# Side-chain recognition between a minibinder and a plant peptidylprolyl isomerase

The target is a peptidylprolyl isomerase from a land plant (Embryophyta).

Target sequence: MGVEKQVIRPGNGPQPRPGQKVTVHCTGYGKNGDLSQKFWSTKDPGQQPFEFTIGKGSVIKGWDEGVLGMQLGEVARLRCSPDYAYGPSGFPAWGIQPNSVLDFEIEVLSAK

Starting minibinder: MSEEEESWYRALGTLVAMLLSGNLSDEEVEAIFEMARELAKNFPEFEDYVIELFEKVKKKKSQ

Predicted complex (target, then binder):
Amino acid sequence: MGVEKQVIRPGNGPQPRPGQKVTVHCTGYGKNGDLSQKFWSTKDPGQQPFEFTIGKGSVIKGWDEGVLGMQLGEVARLRCSPDYAYGPSGFPAWGIQPNSVLDFEIEVLSAK
Amino acid sequence: MSEEEESWYRALGTLVAMLLSGNLSDEEVEAIFEMARELAKNFPEFEDYVIELFEKVKKKKSQ
């Protein structure tokens, strides 16, 4: 299935273009296979919004494809199949088991 | 690049980007290194990429 988006708050700006640097707030869910359990957030103490280059294969497919469909200022929950997220590797340090479906709540702060 | 190879590469790159945006714990650093070693073990063509990744993470951790 890939990535499915549920809009939480519509944005006001353009969608990012491939190759732009996008800055986001992000909260990840799916700890121990439970999509209600947070595993990480840019809003946690000691964290901050992070930047990535979109549409260039440098991040999980769920972000490359999902965030391209989001406007600046939009908040959405992206549900990513395992092959669009961390796949067979998972990330046990955050409680992400191999082949986990993950949700990411993403707010697009800027694209430049 | 195979679908499996691409998946490992993308996952590792994403996790590193997320971790480099904030403070790194020793546990998180070790987890990233383990994942990168598995990538290079399974796909030897990534050995140089993994070396660069180790240096980037070590530099950030030392700040």

All structures and effects here are computed rather than measured, with each outcome drawn from a comparison of predicted interfaces.

## Along the binder's first helix

The first variant changes binder Leu15 to Ala and Asn23 to Phe. Leu15 rests against the target's Tyr86, Phe91 and Trp94, while Asn23, in the loop after the helix, grazes target Gly46 and Gln47. The predicted effect is negative, and the binder can no longer be placed with confidence. Alanine may be too small to cover three aromatic rings, although the new phenylalanine could share the blame. The starting sequence remains the working design.

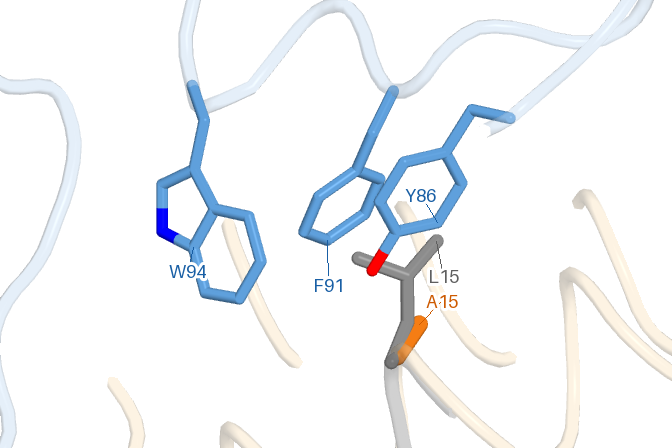
Leu15 to Ala beside target Tyr86, Phe91 and Trp94, with the old side chain in gray, the new one in orange and target residues in blue. These views use one predicted model apiece and draw its polar contacts as dashes; the text goes by what most predictions agree on, which may be fewer bonds.

Next comes Ser7 to Glu, where the binder's serine only brushes target Gly87 and Pro88. The predicted effect is neutral, and serine stays. Glutamate reaches the target's Asp83, but repulsion between the two acids may cancel the value of that contact.

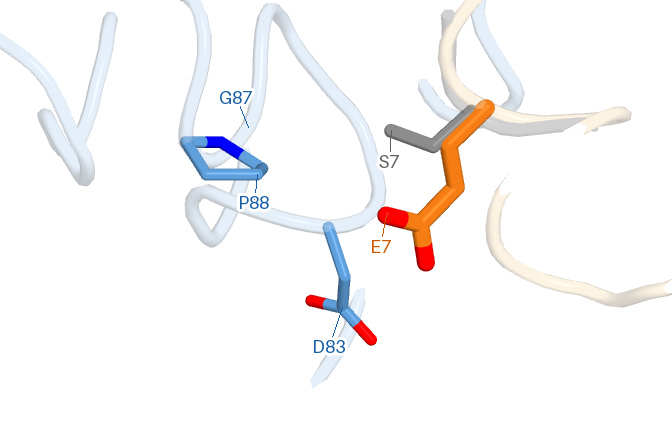
Ser7 to Glu with target Asp83, Gly87 and Pro88.

Binder Glu6 to Arg is paired with Leu19 to Pro. The glutamate lies at the edge of target Lys61, and the leucine leans on target Phe91 and Trp94. This variant underperforms badly in silico, yields no reliable binding mode and is dropped. Proline lacks the backbone NH that a helix needs and may distort this one, though an arginine near the target's lysine could also be unfavorable.

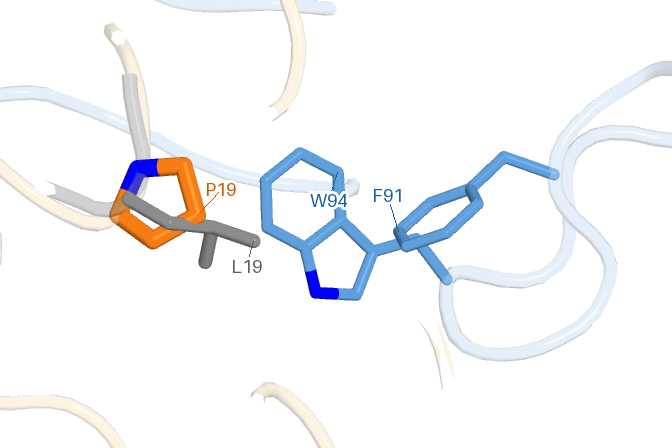
Leu19 to Pro near target Phe91 and Trp94.

The binder's Ser7, with its faint contact to target Gly87 and Pro88, is now changed to Ile. The variant outperforms the start in silico and becomes the working design. Isoleucine lies against target Asp83. Comparison with glutamate suggests that this site rewards added contact when no negative charge comes with it.

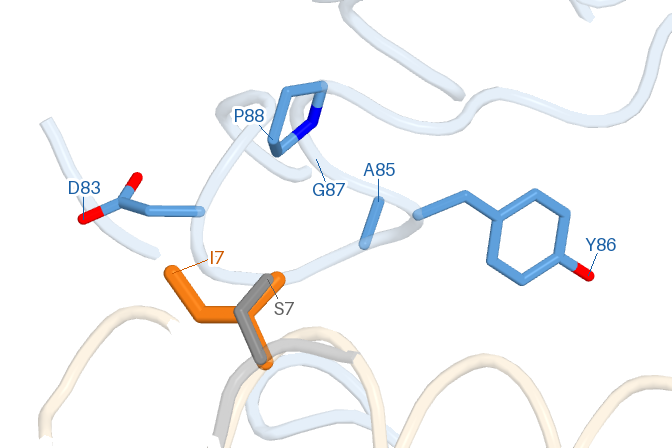
Ser7 to Ile among target Asp83, Tyr86, Gly87 and Pro88.

## Around the target's aromatic residues

In the binder's second helix, Ile32 to Lys accompanies Met35 to Arg. Ile32 touches target Phe91, and Met35 skims target Ser89 and Gly90. The predicted effect is negative, so neither is kept. Both new side chains meet Phe91, and the lysine also reaches target Trp94, but binder Glu28 loses its hydrogen bond to that tryptophan and Met18 and Leu19 each lose an aromatic contact. Two charged groups probably suit this nonpolar surface less well than the residues they displace.

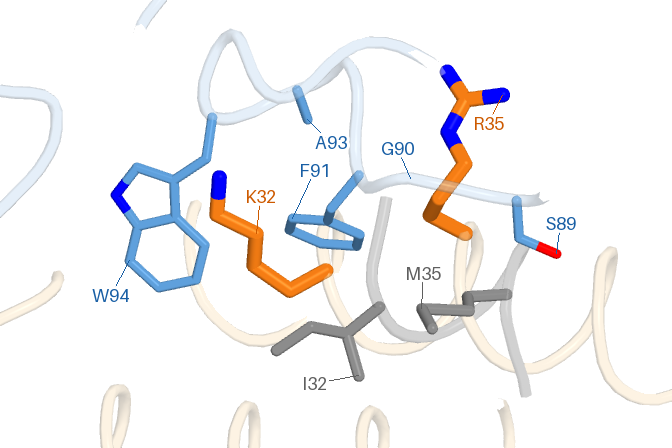
Ile32 to Lys and Met35 to Arg near target Ser89, Phe91 and Trp94.

Glu27 to Arg reverses the charge of a binder residue that scarcely meets target Ala93. Performance in silico is unchanged, and glutamate is retained. Arginine stays just as peripheral, which probably leaves its charge little to act on.

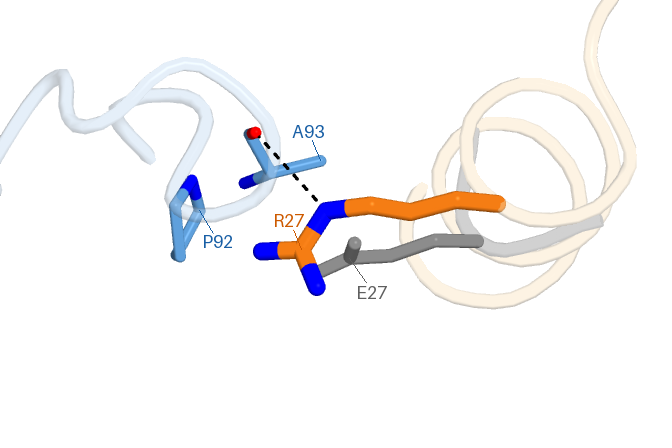
Glu27 to Arg beside target Pro92 and Ala93.

Back in the first helix, one variant combines Leu15 to Val with Met18 to Leu. Binder Leu15 contacts target Tyr86, Phe91 and Trp94, and Met18 sits among target Trp40, Trp63 and Trp94. The pair has no appreciable predicted effect and is set aside. Valine falls short of Trp94, while Leu18 keeps all three tryptophans and adds target Phe50. A loss and a gain may balance, or both hydrophobic substitutes may simply be adequate.

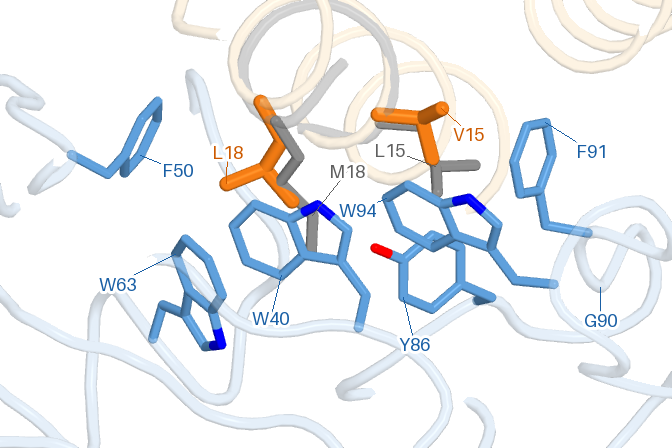
Leu15 to Val and Met18 to Leu with target Trp40, Phe50, Trp63, Tyr86, Phe91 and Trp94.

The following variant makes Arg10 to Tyr and Met18 to Arg. Binder Arg10 lies along target Gly57, Val59, Ile60 and Lys61, hydrogen-bonds to the Val59 backbone and forms a salt bridge with target Asp64; Met18 occupies the tryptophan cluster. The predicted effect is strongly negative, leaving the binder's placement uncertain, and the variant is discarded. Either replacement could be responsible, since tyrosine cannot form the salt bridge and arginine brings charge into a nonpolar site.

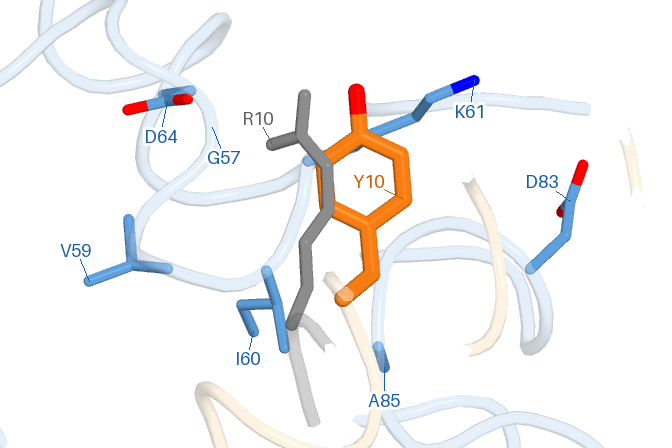
Arg10 to Tyr, laid onto the earlier design's pose, with target Gly57, Val59, Ile60, Lys61 and Asp64.

## The binder's loop and the helix leading into it

Ser21 to Gln and Asn23 to Leu alter the end of the binder's first helix and the adjoining loop. The serine hydrogen-bonds to target Gln47, and the asparagine lightly meets target Gly46 and Gln47. Together the replacements outperform the working design in silico, and both are adopted. Gln21 makes backbone-mediated hydrogen bonds with target Gln48 and Glu51 and lies against Phe50 and Glu51. Leu23 forms a backbone hydrogen bond with Gln47 and covers Gln48 and Phe50. Binder Leu19 loses its aromatic contacts, but the broader hold around Phe50 apparently more than compensates.

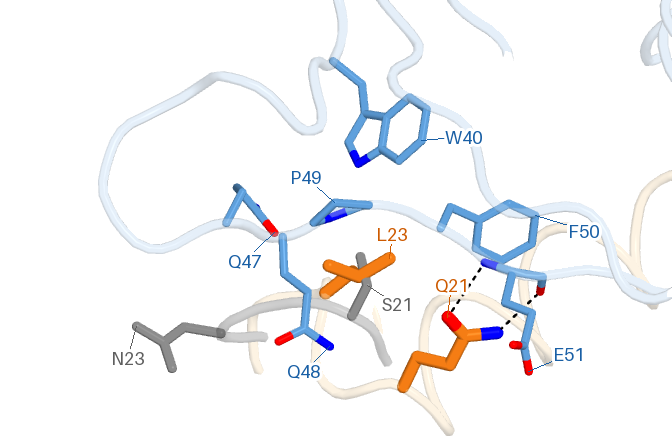
Ser21 to Gln and Asn23 to Leu along target Gln47, Gln48, Phe50 and Glu51.

Ala11 to Val enlarges a binder residue that faces target Tyr86. The predicted effect is negligible, so alanine stays. Valine meets the same ring and finds no further partner, suggesting that the extra bulk fits but adds little.

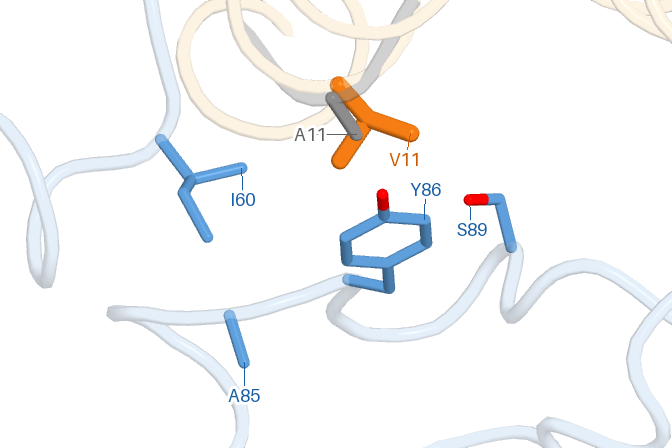
Ala11 to Val with target Ile60, Ala85, Tyr86 and Ser89.

Binder Thr14 hydrogen-bonds to the backbone of target Ile60 and touches target Trp63. With Thr14 to Tyr, the variant underperforms by a wide margin in silico and is rejected. The ring contacts target Phe50, Val59, Ile60, Trp63 and Tyr86, yet the hydrogen bond is gone and binder Met18 loses Trp63. The wider contact probably cannot repay a lost polar bond and a crowded pocket.

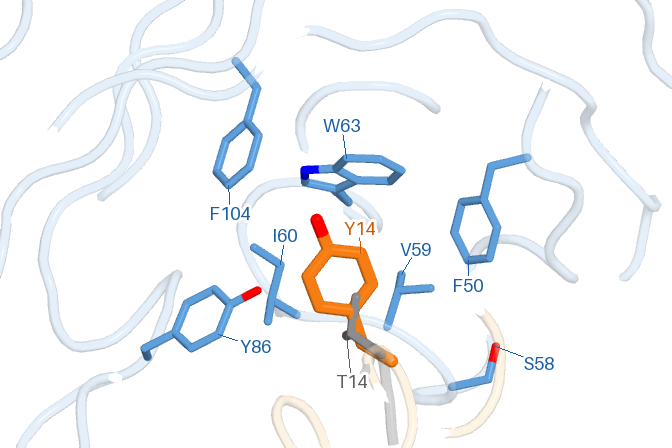
Thr14 to Tyr among target Phe50, Val59, Ile60, Trp63 and Tyr86.

Trp8 to Leu trims a binder side chain that rests on target Ser89. The two versions are level in silico, and tryptophan is kept. Leucine retains Ser89 and also meets target Pro88, so an aromatic ring seems unnecessary here.

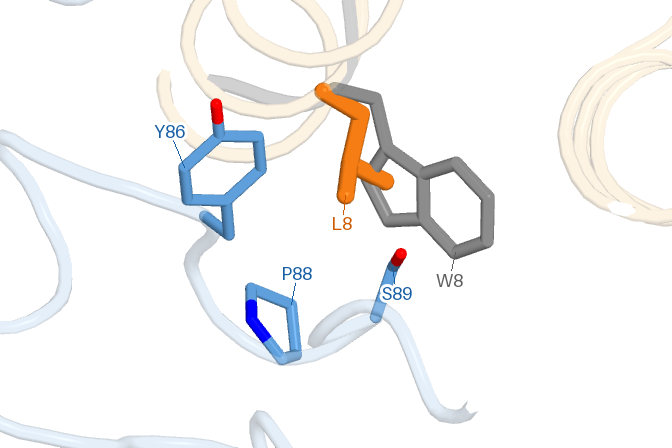
Trp8 to Leu near target Pro88 and Ser89.

Leu15 to Met is tried together with Glu28 to Val. Binder Leu15 spans target Tyr86, Phe91 and Trp94, while Glu28 lies against Trp94 and hydrogen-bonds to it. The predicted effect is again neutral, and the working design stands. Methionine keeps all three rings, valine touches Phe91 instead of Trp94, and binder Met35 gains Tyr86 and Phe91. The hydrogen bond appears dispensable, at least when nonpolar contacts take its place.

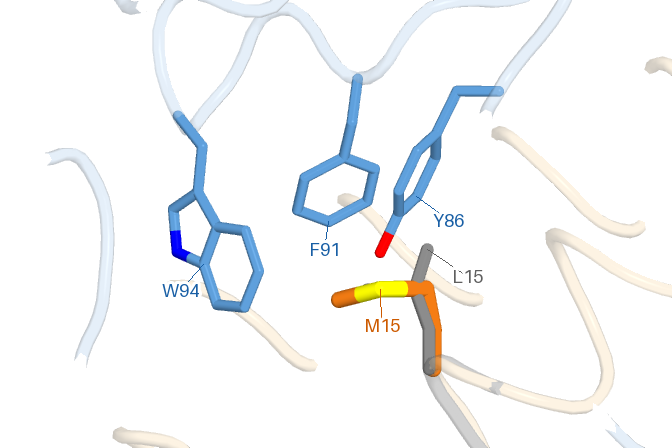
Leu15 to Met against target Tyr86, Phe91 and Trp94.

Ile7 to Ser and Gln21 to Ser restore two of the binder's starting residues. Ile7 contacts target Asp83, and Gln21 engages target Gln48, Phe50 and Glu51. The variant underperforms in silico, so isoleucine and glutamine remain. Ser7 finds no stable partner, and Ser21 keeps Gln48 and Phe50 but misses Glu51. Binder Leu23 also slips off Gln48 and Phe50. The serines are probably too short, though their separate costs cannot be told apart.

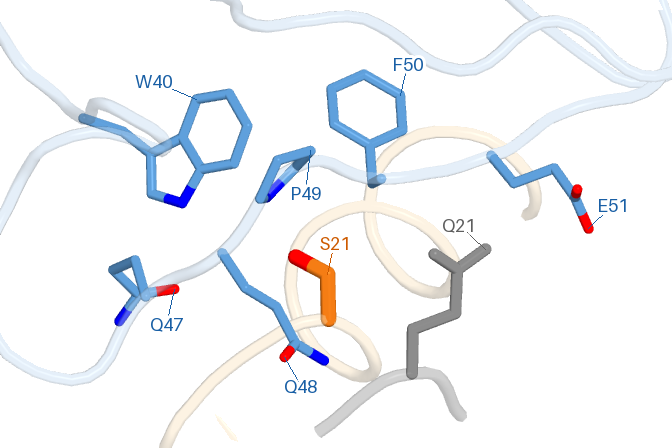
Gln21 to Ser beside target Gln48, Phe50 and Glu51.

## The core of the interface and its surroundings

Met18 to Leu returns, this time with Ala31 to Gly. Binder Met18 touches target Trp40, Phe50, Trp63 and Trp94, and Ala31, in the second helix, touches target Phe91. The predicted effect is positive, and both replacements enter the working design. Leu18 keeps every partner except Trp63, and Gly31 only grazes Phe91. Meanwhile binder Met35 gains Phe91, and Leu23 forms a backbone hydrogen bond with Trp40. A small resettling of the binder may explain the gain, which cannot be assigned to either replacement alone.

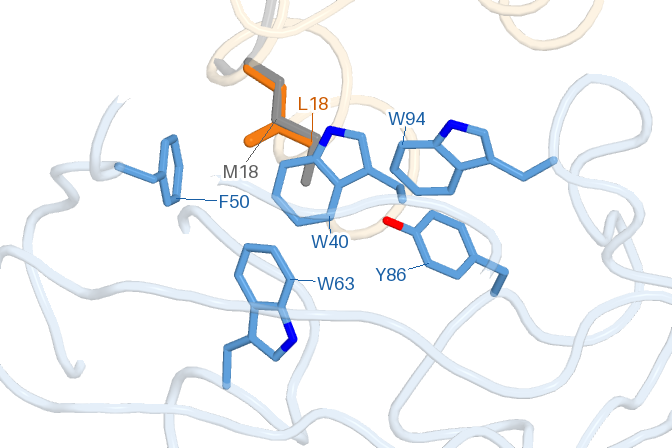
Met18 to Leu among target Trp40, Phe50, Trp63 and Trp94.

Binder Glu27, still at the fringe of target Ala93, is changed to Lys. The variant neither outperforms nor underperforms in silico and is not adopted. Like arginine before it, lysine hardly reaches Ala93, which suggests that charge here matters little.

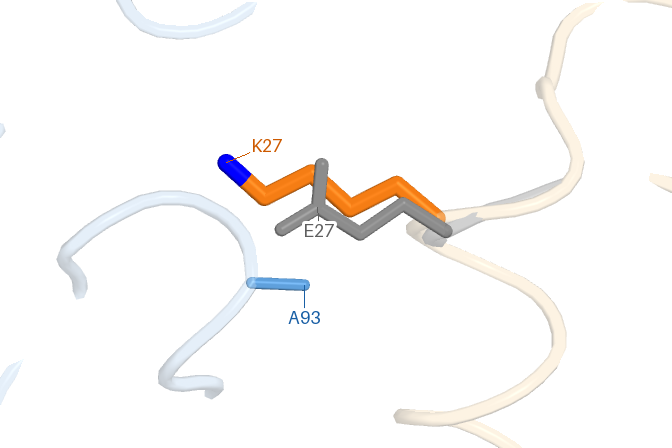
Glu27 to Lys next to target Ala93.

Trp8 to Ser puts a small polar residue where the binder's indole meets target Ser89. The predicted effect is sharply negative, and tryptophan stays. Serine makes no lasting contact; binder Leu15 also loses target Tyr86, and Leu24 loses target Trp94. Since leucine was tolerated, position 8 probably needs nonpolar bulk to keep the helix seated.

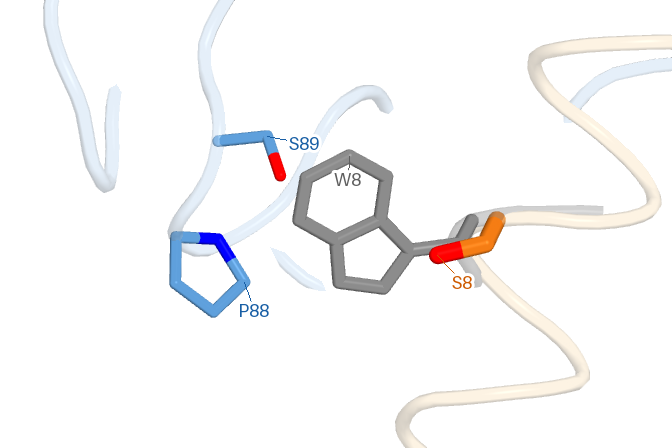
Trp8 to Ser with target Pro88 and Ser89.

Thr14 to Tyr is now made with Leu18 and Gly31 in place. The binder's threonine still bonds to the backbone of target Ile60 and touches Trp63. Once more the variant underperforms heavily in silico and is dropped. Tyrosine contacts target Phe50, Val59, Trp63 and Tyr86, but the Ile60 bond disappears, as does the one between binder Leu23 and target Trp40. The repeat supports the inference that this pocket suits a small hydrogen-bonding side chain.

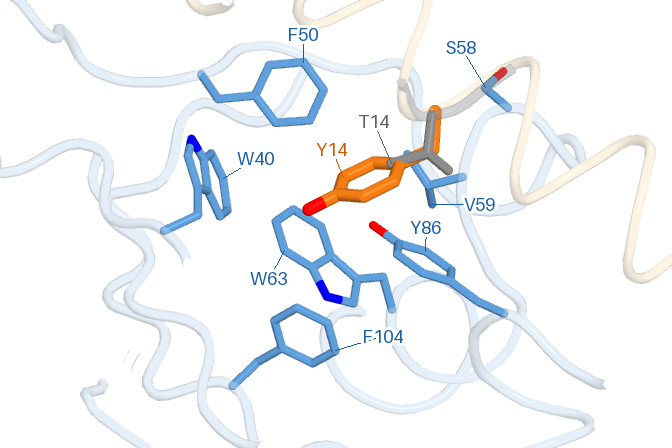
Thr14 to Tyr with target Trp40, Phe50, Val59, Trp63 and Tyr86.

In the binder's third helix, Leu53 to Val is combined with Lys61 to Arg. Neither original residue has a steady contact with the target. The variant outperforms the working design in silico, and both replacements are kept. The new side chains also stay clear of the target, so contacts do not explain the result.

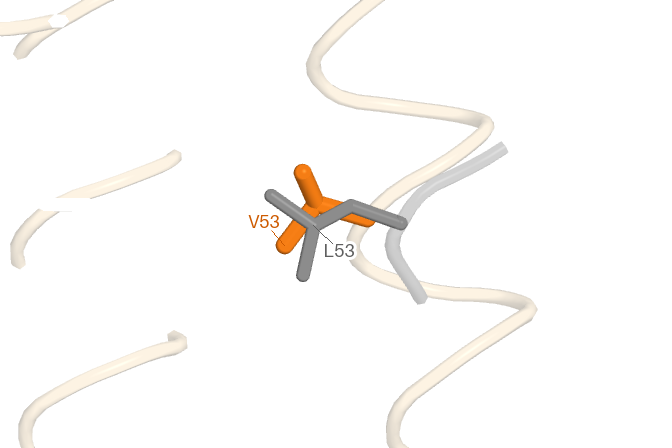
Leu53 to Val, with no target residue close enough to be drawn.

## What the target asks of a binder

That last variant is the best overall and far outperforms the start in silico, with a confidently predicted interface. It carries Ser7 to Ile, Met18 to Leu, Ser21 to Gln, Asn23 to Leu, Ala31 to Gly, Leu53 to Val and Lys61 to Arg.

Final sequence: MSEEEEIWYRALGTLVALLLQGLLSDEEVEGIFEMARELAKNFPEFEDYVIEVFEKVKKKRSQ

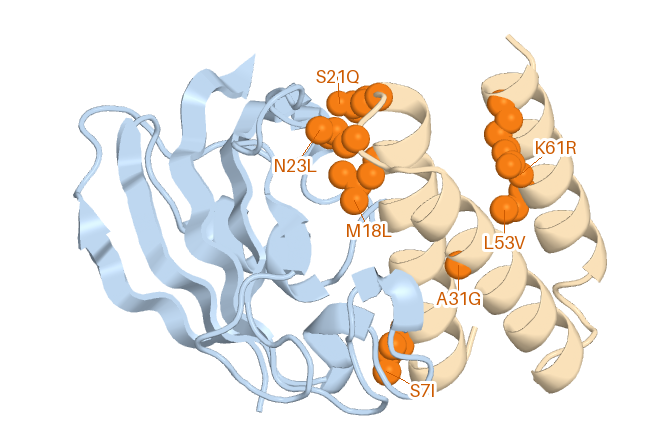
The final complex, with the target in pale blue, the binder in pale orange and side chains that differ from the start as orange spheres.

The predictions favor a first helix that lays hydrophobic side chains on the target's aromatic surface. Leucine or methionine suits binder position 15, against target Tyr86, Phe91 and Trp94, and position 18, against Trp40, Phe50 and Trp94. Position 8 needs nonpolar bulk, such as tryptophan or leucine, beside target Ser89. At position 7, isoleucine does better near target Asp83 than serine or glutamate.

Polar recognition rests on binder Thr14, bonded to the backbone of target Ile60, and probably on Arg10, paired with target Asp64, although Arg10 was never changed alone. Binder Gln21 and Leu23 together extend the interface over target Gln47 to Glu51. Position 11 accepts alanine or valine, and position 27 tolerates either charge.

The clearest replacements to avoid are tyrosine at binder position 14 and serine at position 8. On the weaker evidence of paired changes, the predictions also disfavor alanine at 15, proline at 19, and positive charges at 18, 32 and 35, where the binder faces the target's aromatic rings.